The target is a DUF3261 domain-containing protein from Gammaproteobacteria.

Target sequence: MIGVVLLLSACASQAPLPAGNPTLPLPLQLHIERDQAGQRQDWLLVIQREGSGIRWSMMDPLGIPQARQQLIDGHWQADGLLPPNPEARELFAALLFALTPANELLRNYPDAQQQVGQRSLPARWDIRYAQPLSFQMNLPQGPHYRVSALDESTP

Starting minibinder sequence: GEEDRARIKEFRELVDKYREKVKRLAETPDGAISAEERRFRILALLTDIRFLRYAVEQFKERVEDEELKEEAERMIRELNEGEEELKRMKRALQ

Folding the sequences together gives this model.
């Protein structure tokens, strides 16, 4: 039993990471609309370079913290200010995939498939673009997300 | 305990660091950075302050030492002041 539980936990918690360092148009501020079972939530996500890494911070419209992680040398790390958020870990990994430039995609994600306006990582993420910073994400066990560049409205 | 005192010292250092960054941003001339860059820096600092305040609030709720609770309350007020200043800067850009 213990061995089976450990194996399942490791597989479930591992999100695909890029093989290299994708060029991202930082800093970014994104609005994320989460839809699950007919319930809608909105989040603000700020992505910025910080030291040798990239910091990802997500809040709700009232400014209440939801998740915060750093991507350093290909690994996600918590900064100790918030408890772990497994949904956000998957969401941030999917966003990193979606924000990777098209001409860098296969080098960073060899199993990726892409067409005009669409990309996917089989059995994991499906991304549909209206614009480079306006897209939808479908995760097989998760919510549907709509992502767009944040307008100037205060959260 | 000793861990609690170490933790609050870490919080105090971050509060002071973020407040200094807010001050430096307020003193940055309009021509030194674009309005777009200024908006991003405001948002980044708001984010930092909100996350730190959350952690300090959780610490305050947990600790039993009254002196540490009072210091945490002071830090929360300082973070609230920093956030309000950032919000004023953001409105001034619109």
């Amino acid at each position: 039993m213990i061995g089976v539980v450990l194996l399942l936990s490791a597989c479930a918690s591992q999100a695909p990471l890029p093989a290299g360092n994708p060029t991202l148009p930082l800093p970014l501020q994104l609005h994320i609309e989460r839809d699950q079972a007919g319930q809608r939530q909105d989040w603000l996500l700020v992505i910025q370079r910080e030291g040798s890494g990239i910091r990802w911070s997500m809040m709700d419209p009232l400014g209440i913290p939801q998740a915060r992680q750093q991507l350093i040398d290909g690994h996600w790390q918590a900064d100790g200010l918030l408890p772990p958020n497994p949904e956000a870990r998957e969401l941030f990994a999917a966003l990193l995939f979606a924000l990777t430039p098209a001409n860098e995609l296969l080098r960073n994600y060899p199993d990726a498939q892409q067409q005009v306006g669409q990309r996917s990582l089989p059995a994991r993420w499906d991304i549909r673009y209206a614009q480079p910073l306006s897209f939808q994400m479908n995760l097989p066990q998760g919510p549907h997300y709509r992502v767009s560049a944040l307008d100037e409205s205060t959260p | 305990g000793e861990e609690d005192r170490a933790r609050i010292k870490e919080f105090r250092e971050l509060v002071d660091k973020y407040r200094e960054k807010v001050k430096r941003l307020a003193e940055t001339p309009d021509g030194a950075i674009s309005a777009e860059e200024r908006r991003f820096r405001i948002l980044a600092l708001l984010t930092d302050i909100r996350f730190l305040r959350y952690a300090v609030e959780q610490f305050k709720e947990r600790v039993e030492d009254e002196e540490l609770k009072e210091e945490a309350e002071r830090m929360i007020r300082e973070l609230n002041e920093g956030e309000e200043e950032l919000k004023r800067m953001k409105r001034a850009l619109q």

Every structure and every effect on binding described here is a computational prediction, not a measurement.

## Design 1: K90->H

Binder K90, on helix 3, only grazes target E152, T154 and P155. Is K90->H tolerated without loss of predicted affinity?

Result: Yes, with predicted affinity about unchanged. H90 rests against target P155, as does binder L46. The backbone of binder F40 gains a hydrogen bond to target Q29, while binder F51 loses its packing on target M59. These shifts may cancel out, and the starting design remains the parent.

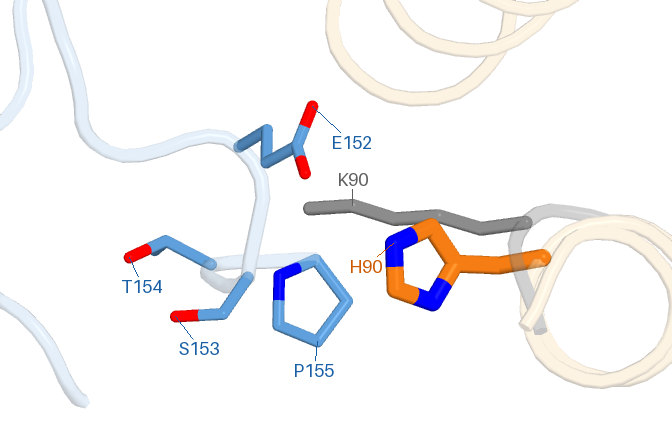
K90->H beside target E152, T154 and P155, with the old side chain in gray, the new one in orange and target residues in blue. In every panel, a dashed line is a polar contact in that particular model; a bond that most other predictions lack is treated as absent in the text.

## Design 2: T47->G + R50->F

Binder T47 and R50, both on helix 2, lie against target M59. Is modelled binding diminished in the T47->G + R50->F variant?

Result: Yes, it is predicted to be greatly diminished, and the binder cannot be placed with confidence. Glycine removes a packing side chain and tends to loosen a helix, while a rigid ring may not fit where flexible arginine does. Either mutation could be responsible, and neither is kept.

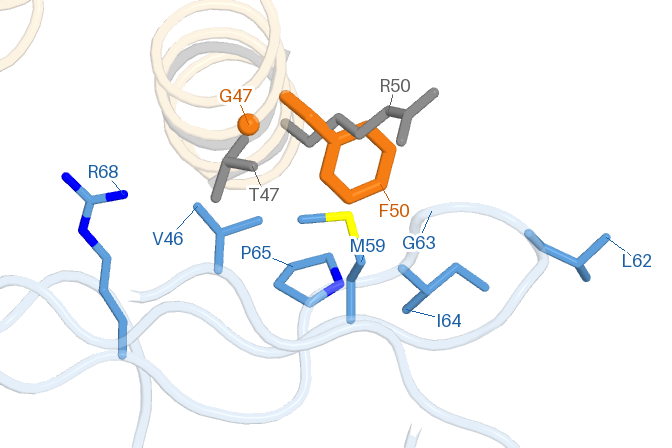
T47->G + R50->F with target residues including V46, M59, G63 and P65.

## Design 3: A44->Q

Binder A44, on helix 2, just reaches target Q48. Is there any predicted binding penalty from A44->Q?

Result: None is predicted, and no bonus either. The longer Q44 packs against target Q48, so there seems to be room here, though the contact may only repay the cost of ordering a flexible polar side chain. The parent keeps A44.

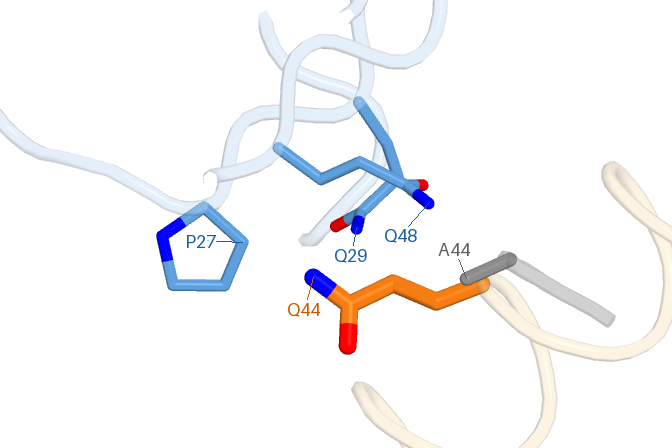
A44->Q near target P27, Q29 and Q48.

## Design 4: Y18->F + D48->E

Binder Y18, on helix 1, brushes target R68. Binder D48, on helix 2, forms a salt bridge with that arginine and sits near the like charge of target E50. Is Y18->F + D48->E a gain, a loss or neutral for computed binding?

Result: A predicted loss, with no reliable pose to inspect. Glutamate keeps the charge but extends it, perhaps misaligning the salt bridge or approaching target E50. The missing tyrosine hydroxyl could also matter, and both mutations are dropped.

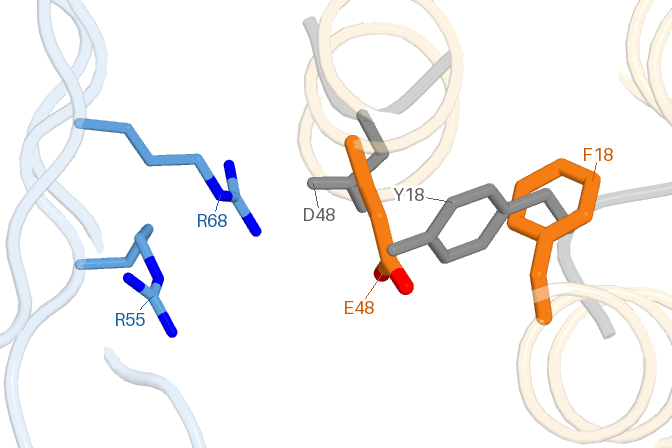
Y18->F + D48->E with target R55 and R68.

## Design 5: L52->K + Y54->S

On helix 2, binder L52 lightly touches target L81, and binder Y54 packs against target P65 and L82. Is L52->K + Y54->S tolerated without loss of predicted affinity?

Result: No, predicted affinity falls steeply, and the arrangement of the complex becomes uncertain. This part of the target is nonpolar, so adding a charge and removing an aromatic ring could each be costly. The parent stands.

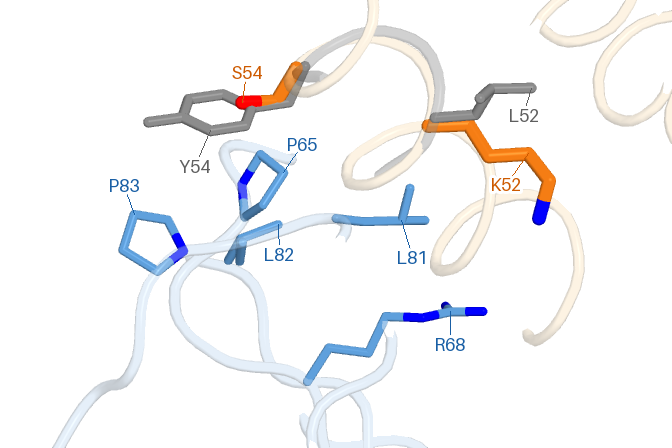
L52->K + Y54->S laid onto the parent's pose, with target P65, L81 and L82.

## Design 6: A44->V + R50->K

Binder A44 has only a glancing contact with target Q48, while binder R50 leans on target M59. Is modelled binding diminished in the A44->V + R50->K variant?

Result: No, it is predicted to be enhanced, and this design becomes the parent. V44 packs against target Q48, and K50 skims target G63 and P65. Binder T47 picks up target V46, while binder Y54 lets go of target L82. Compact valine may fill space that alanine leaves open, but the shorter side chain at position 50 could contribute too, so neither earns the credit alone.

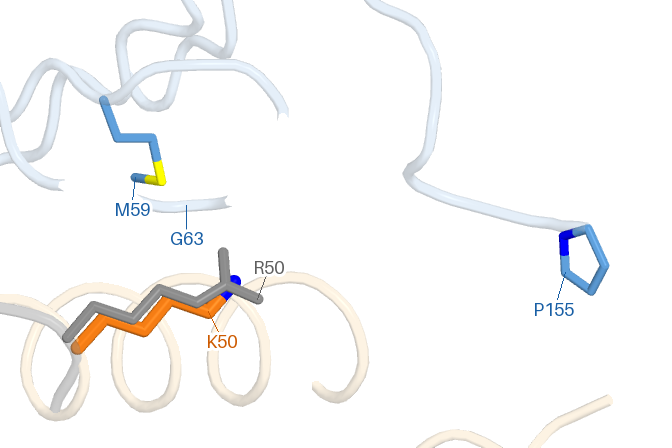
The R50->K mutation with target M59, G63 and P155.

## Design 7: T47->V

In the new parent, binder T47 sits against target V46 and M59. Valine has nearly the same shape, with a methyl in place of the hydroxyl. Is there any predicted binding penalty from T47->V?

Result: The prediction shows neither penalty nor bonus. V47 holds on to target M59 but no longer packs against target V46. A more hydrophobic side chain apparently buys nothing here, and T47 stays.

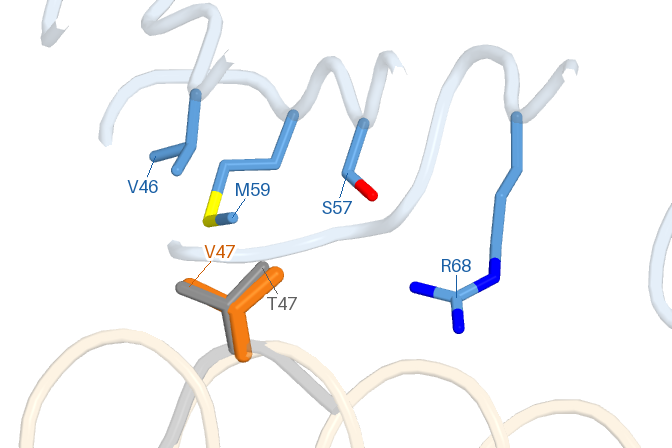
T47->V among target V46, S57, M59 and R68.

## Design 8: L52->N

Binder L52 makes only marginal contact with target L81. Does L52->N count as a gain, a loss or neutral for computed binding?

Result: A large predicted loss, leaving no trustworthy pose, so L52 stays. Its slight contact with the target does not explain so big an effect. Leucine may support the binder's own helices, a role for which polar asparagine, a poor helix former, is ill suited.

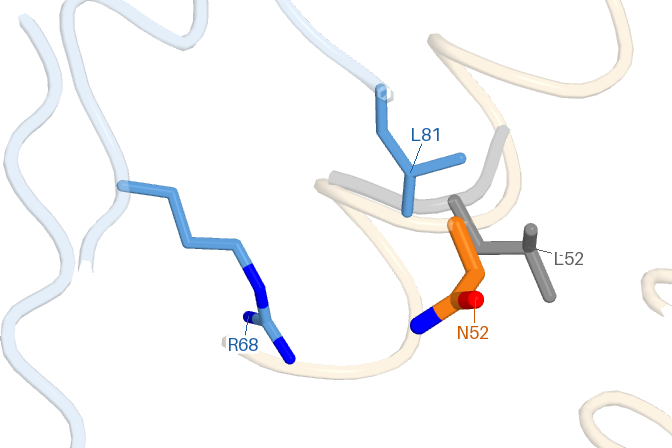
L52->N with target R68 and L81.

## Design 9: F40->D

The ring of binder F40, on helix 2, rests on target P27. Is F40->D tolerated without loss of predicted affinity?

Result: Yes, and predicted affinity even improves greatly, making this design the parent. D40 still contacts target P27, and binder V44 now joins it there. Binder R39 also packs against target E152 and forms a salt bridge with it. Aspartate gains no new partner itself, so the benefit may be indirect: replacing the bulky ring could let neighboring residues settle closer to the target.

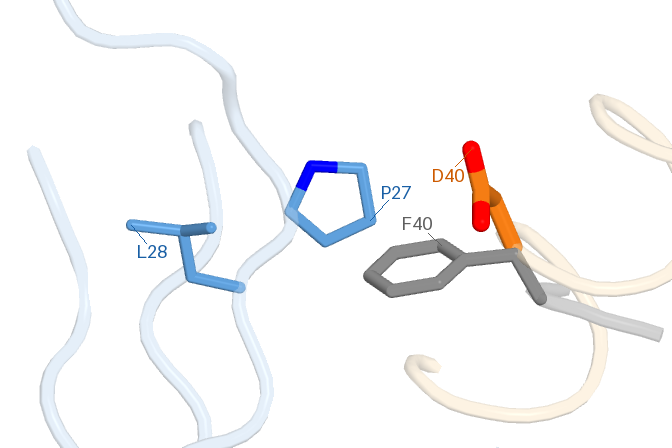
F40->D beside target P27 and L28.

## Design 10: T47->V + K50->Y

In this parent, binder T47 contacts target V46, and binder K50 lies along target M59 and G63. Is modelled binding diminished in the T47->V + K50->Y variant?

Result: Yes, the prediction has it sharply diminished, and both mutations are discarded. Y50 packs against target M59, G63 and P65 and hydrogen bonds to the G63 backbone, while V47 shifts to target Q48. However, binder R39 loses its packing and salt bridge with target E152, and binder L43 leaves target Q29. The new local contacts may come at the expense of how the whole helix sits.

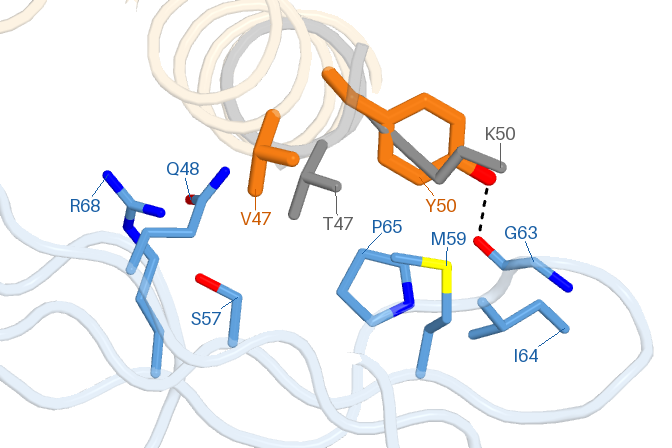
T47->V + K50->Y with target residues including Q48, M59, G63 and P65.

## Design 11: T47->V

Take the same parent, with binder T47 against target V46, and leave K50 in place. Is there any predicted binding penalty from T47->V alone?

Result: Yes, a penalty is predicted, so T47 stays. V47 still meets target V46, but binder R39 parts from target E152 and binder V44 from target P27. The parent of design 7 has neither contact to lose, which may explain why the same mutation is neutral there. The drop is smaller than in design 10, suggesting that Y50 adds a cost of its own in that pair.

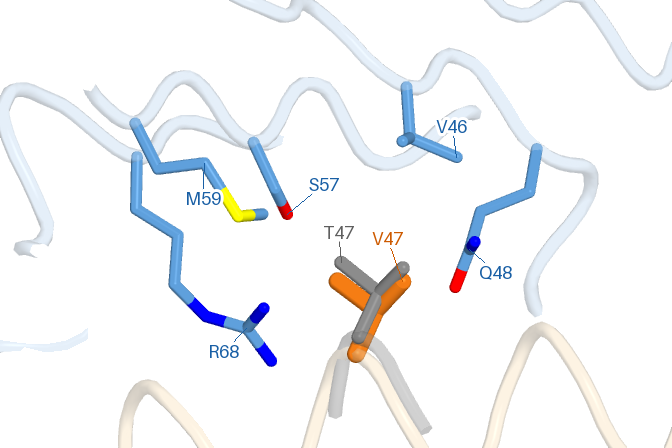
T47->V with target V46, Q48, S57, M59 and R68.

## Design 12: A55->K

The methyl group of binder A55, on helix 2, tucks against target L81. Is A55->K a gain, a loss or neutral for computed binding?

Result: A large predicted loss, and no dependable model of the complex emerges. A long, charged lysine probably cannot be accommodated where a small nonpolar group meets leucine. The parent keeps A55.

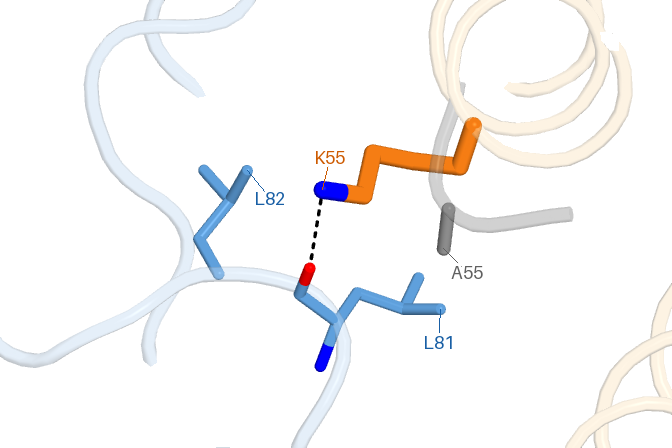
A55->K next to target L81 and L82.

## Design 13: K50->L

Binder K50 runs alongside target M59 and G63, neither of which offers an opposite charge. Is K50->L tolerated without loss of predicted affinity?

Result: Yes, and predicted affinity rises, so this design becomes the parent. L50 packs against target G63 and P65, and binder Y54 regains target L82. Leucine likely suits this uncharged loop because it offers nonpolar surface without the bulk of a ring. Binder R39 loses its packing and salt bridge with target E152, so that pairing appears to be dispensable.

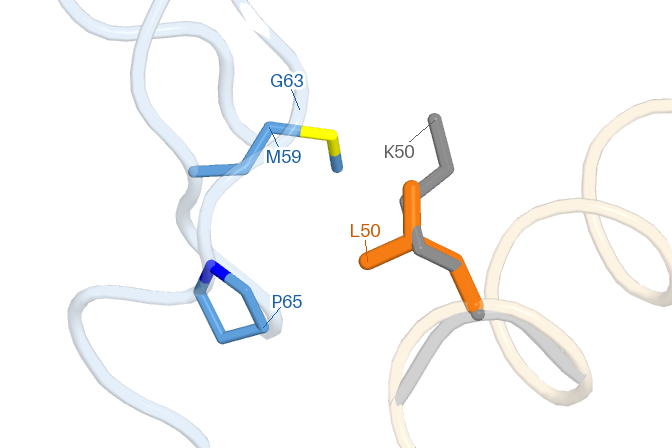
K50->L with target M59, G63 and P65.

## Design 14: T47->V

With L50 now in the parent, binder T47 still rests on target V46. Is modelled binding diminished in this T47->V variant?

Result: Yes, predicted binding is diminished, and T47 is retained. V47 keeps the contact with target V46, but binder V44 comes away from target P27, as in design 11. Threonine may help seat the helix so that this contact can form, although the contacts show no specific role for its hydroxyl.

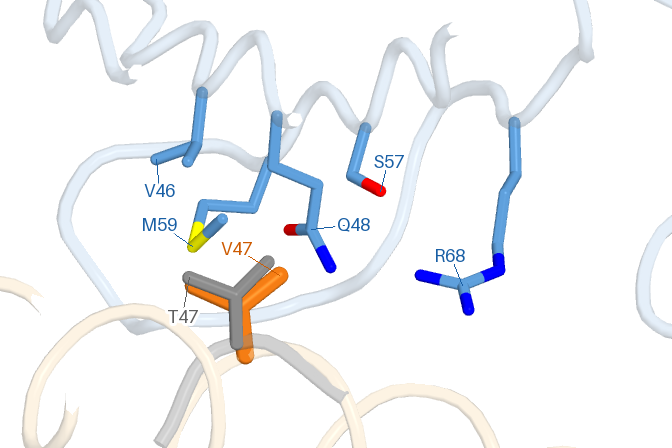
T47->V surrounded by target V46, Q48, S57, M59 and R68.

## Design 15: R7->T + Y54->L

Binder R7, on helix 1, hydrogen bonds to the backbone of target G80, and binder Y54 covers target P65 and L82. Is there any predicted binding penalty from R7->T + Y54->L?

Result: Yes, a heavy penalty is predicted, and the binder's position is no longer well defined. Threonine is probably too short to reach the target backbone, and leucine may not span the surface that tyrosine covers. The two effects cannot be separated, and neither mutation is kept.

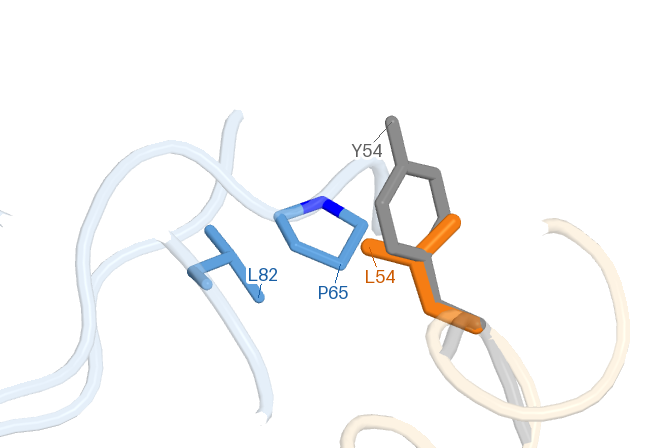
The Y54->L mutation, with the variant laid onto the parent's pose, beside target P65 and L82.

## What the predictions favor

The best design overall is design 13, which carries F40->D + A44->V + R50->L relative to the start. It is predicted to bind far better than the starting design, through a confidently modelled interface.

Final sequence: GEEDRARIKEFRELVDKYREKVKRLAETPDGAISAEERRDRILVLLTDILFLRYAVEQFKERVEDEELKEEAERMIRELNEGEEELKRMKRALQ

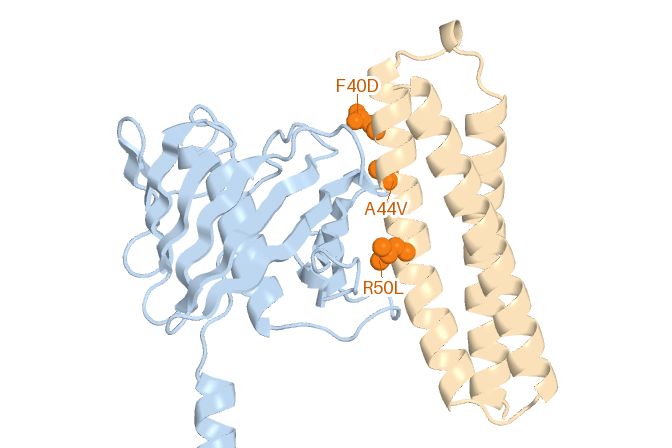
The whole final complex, with the target in pale blue, the binder in pale orange and the side chains that differ from the start as orange spheres.

So what does this target want from a binder? The predictions favor a largely nonpolar face on helix 2, laid across the target's strands and adjoining loops. Binder F51 sits at its center, against target S57, M58, M59, P65, R68 and L82, and binder L43 meets target Q29 and V46. Neither is mutated here, so their importance is inferred from structure alone.

Polar contacts flank that face. Binder D48 forms a salt bridge with target R68 and a hydrogen bond with target Q48, while binder R7 reaches the backbone of target G80. Both seem worth keeping, as does the aromatic binder Y54 on target P65 and L82, though each is changed only alongside another mutation.

Elsewhere on the binder, the predictions favor small aspartate over phenylalanine at 40, threonine at 47, leucine at 50 and 52, and alanine at 55. Valine fits at 44, against target P27 and Q48, although its own contribution is not isolated. Position 90 accepts lysine or histidine about equally.

The predictions argue against a long, charged residue at 55, polar replacements at 52 and probably aromatic rings at 50. Even the conservative T47->V is best avoided once binder V44 reaches target P27, since a mutation that is neutral in one parent can weaken predicted binding in the next.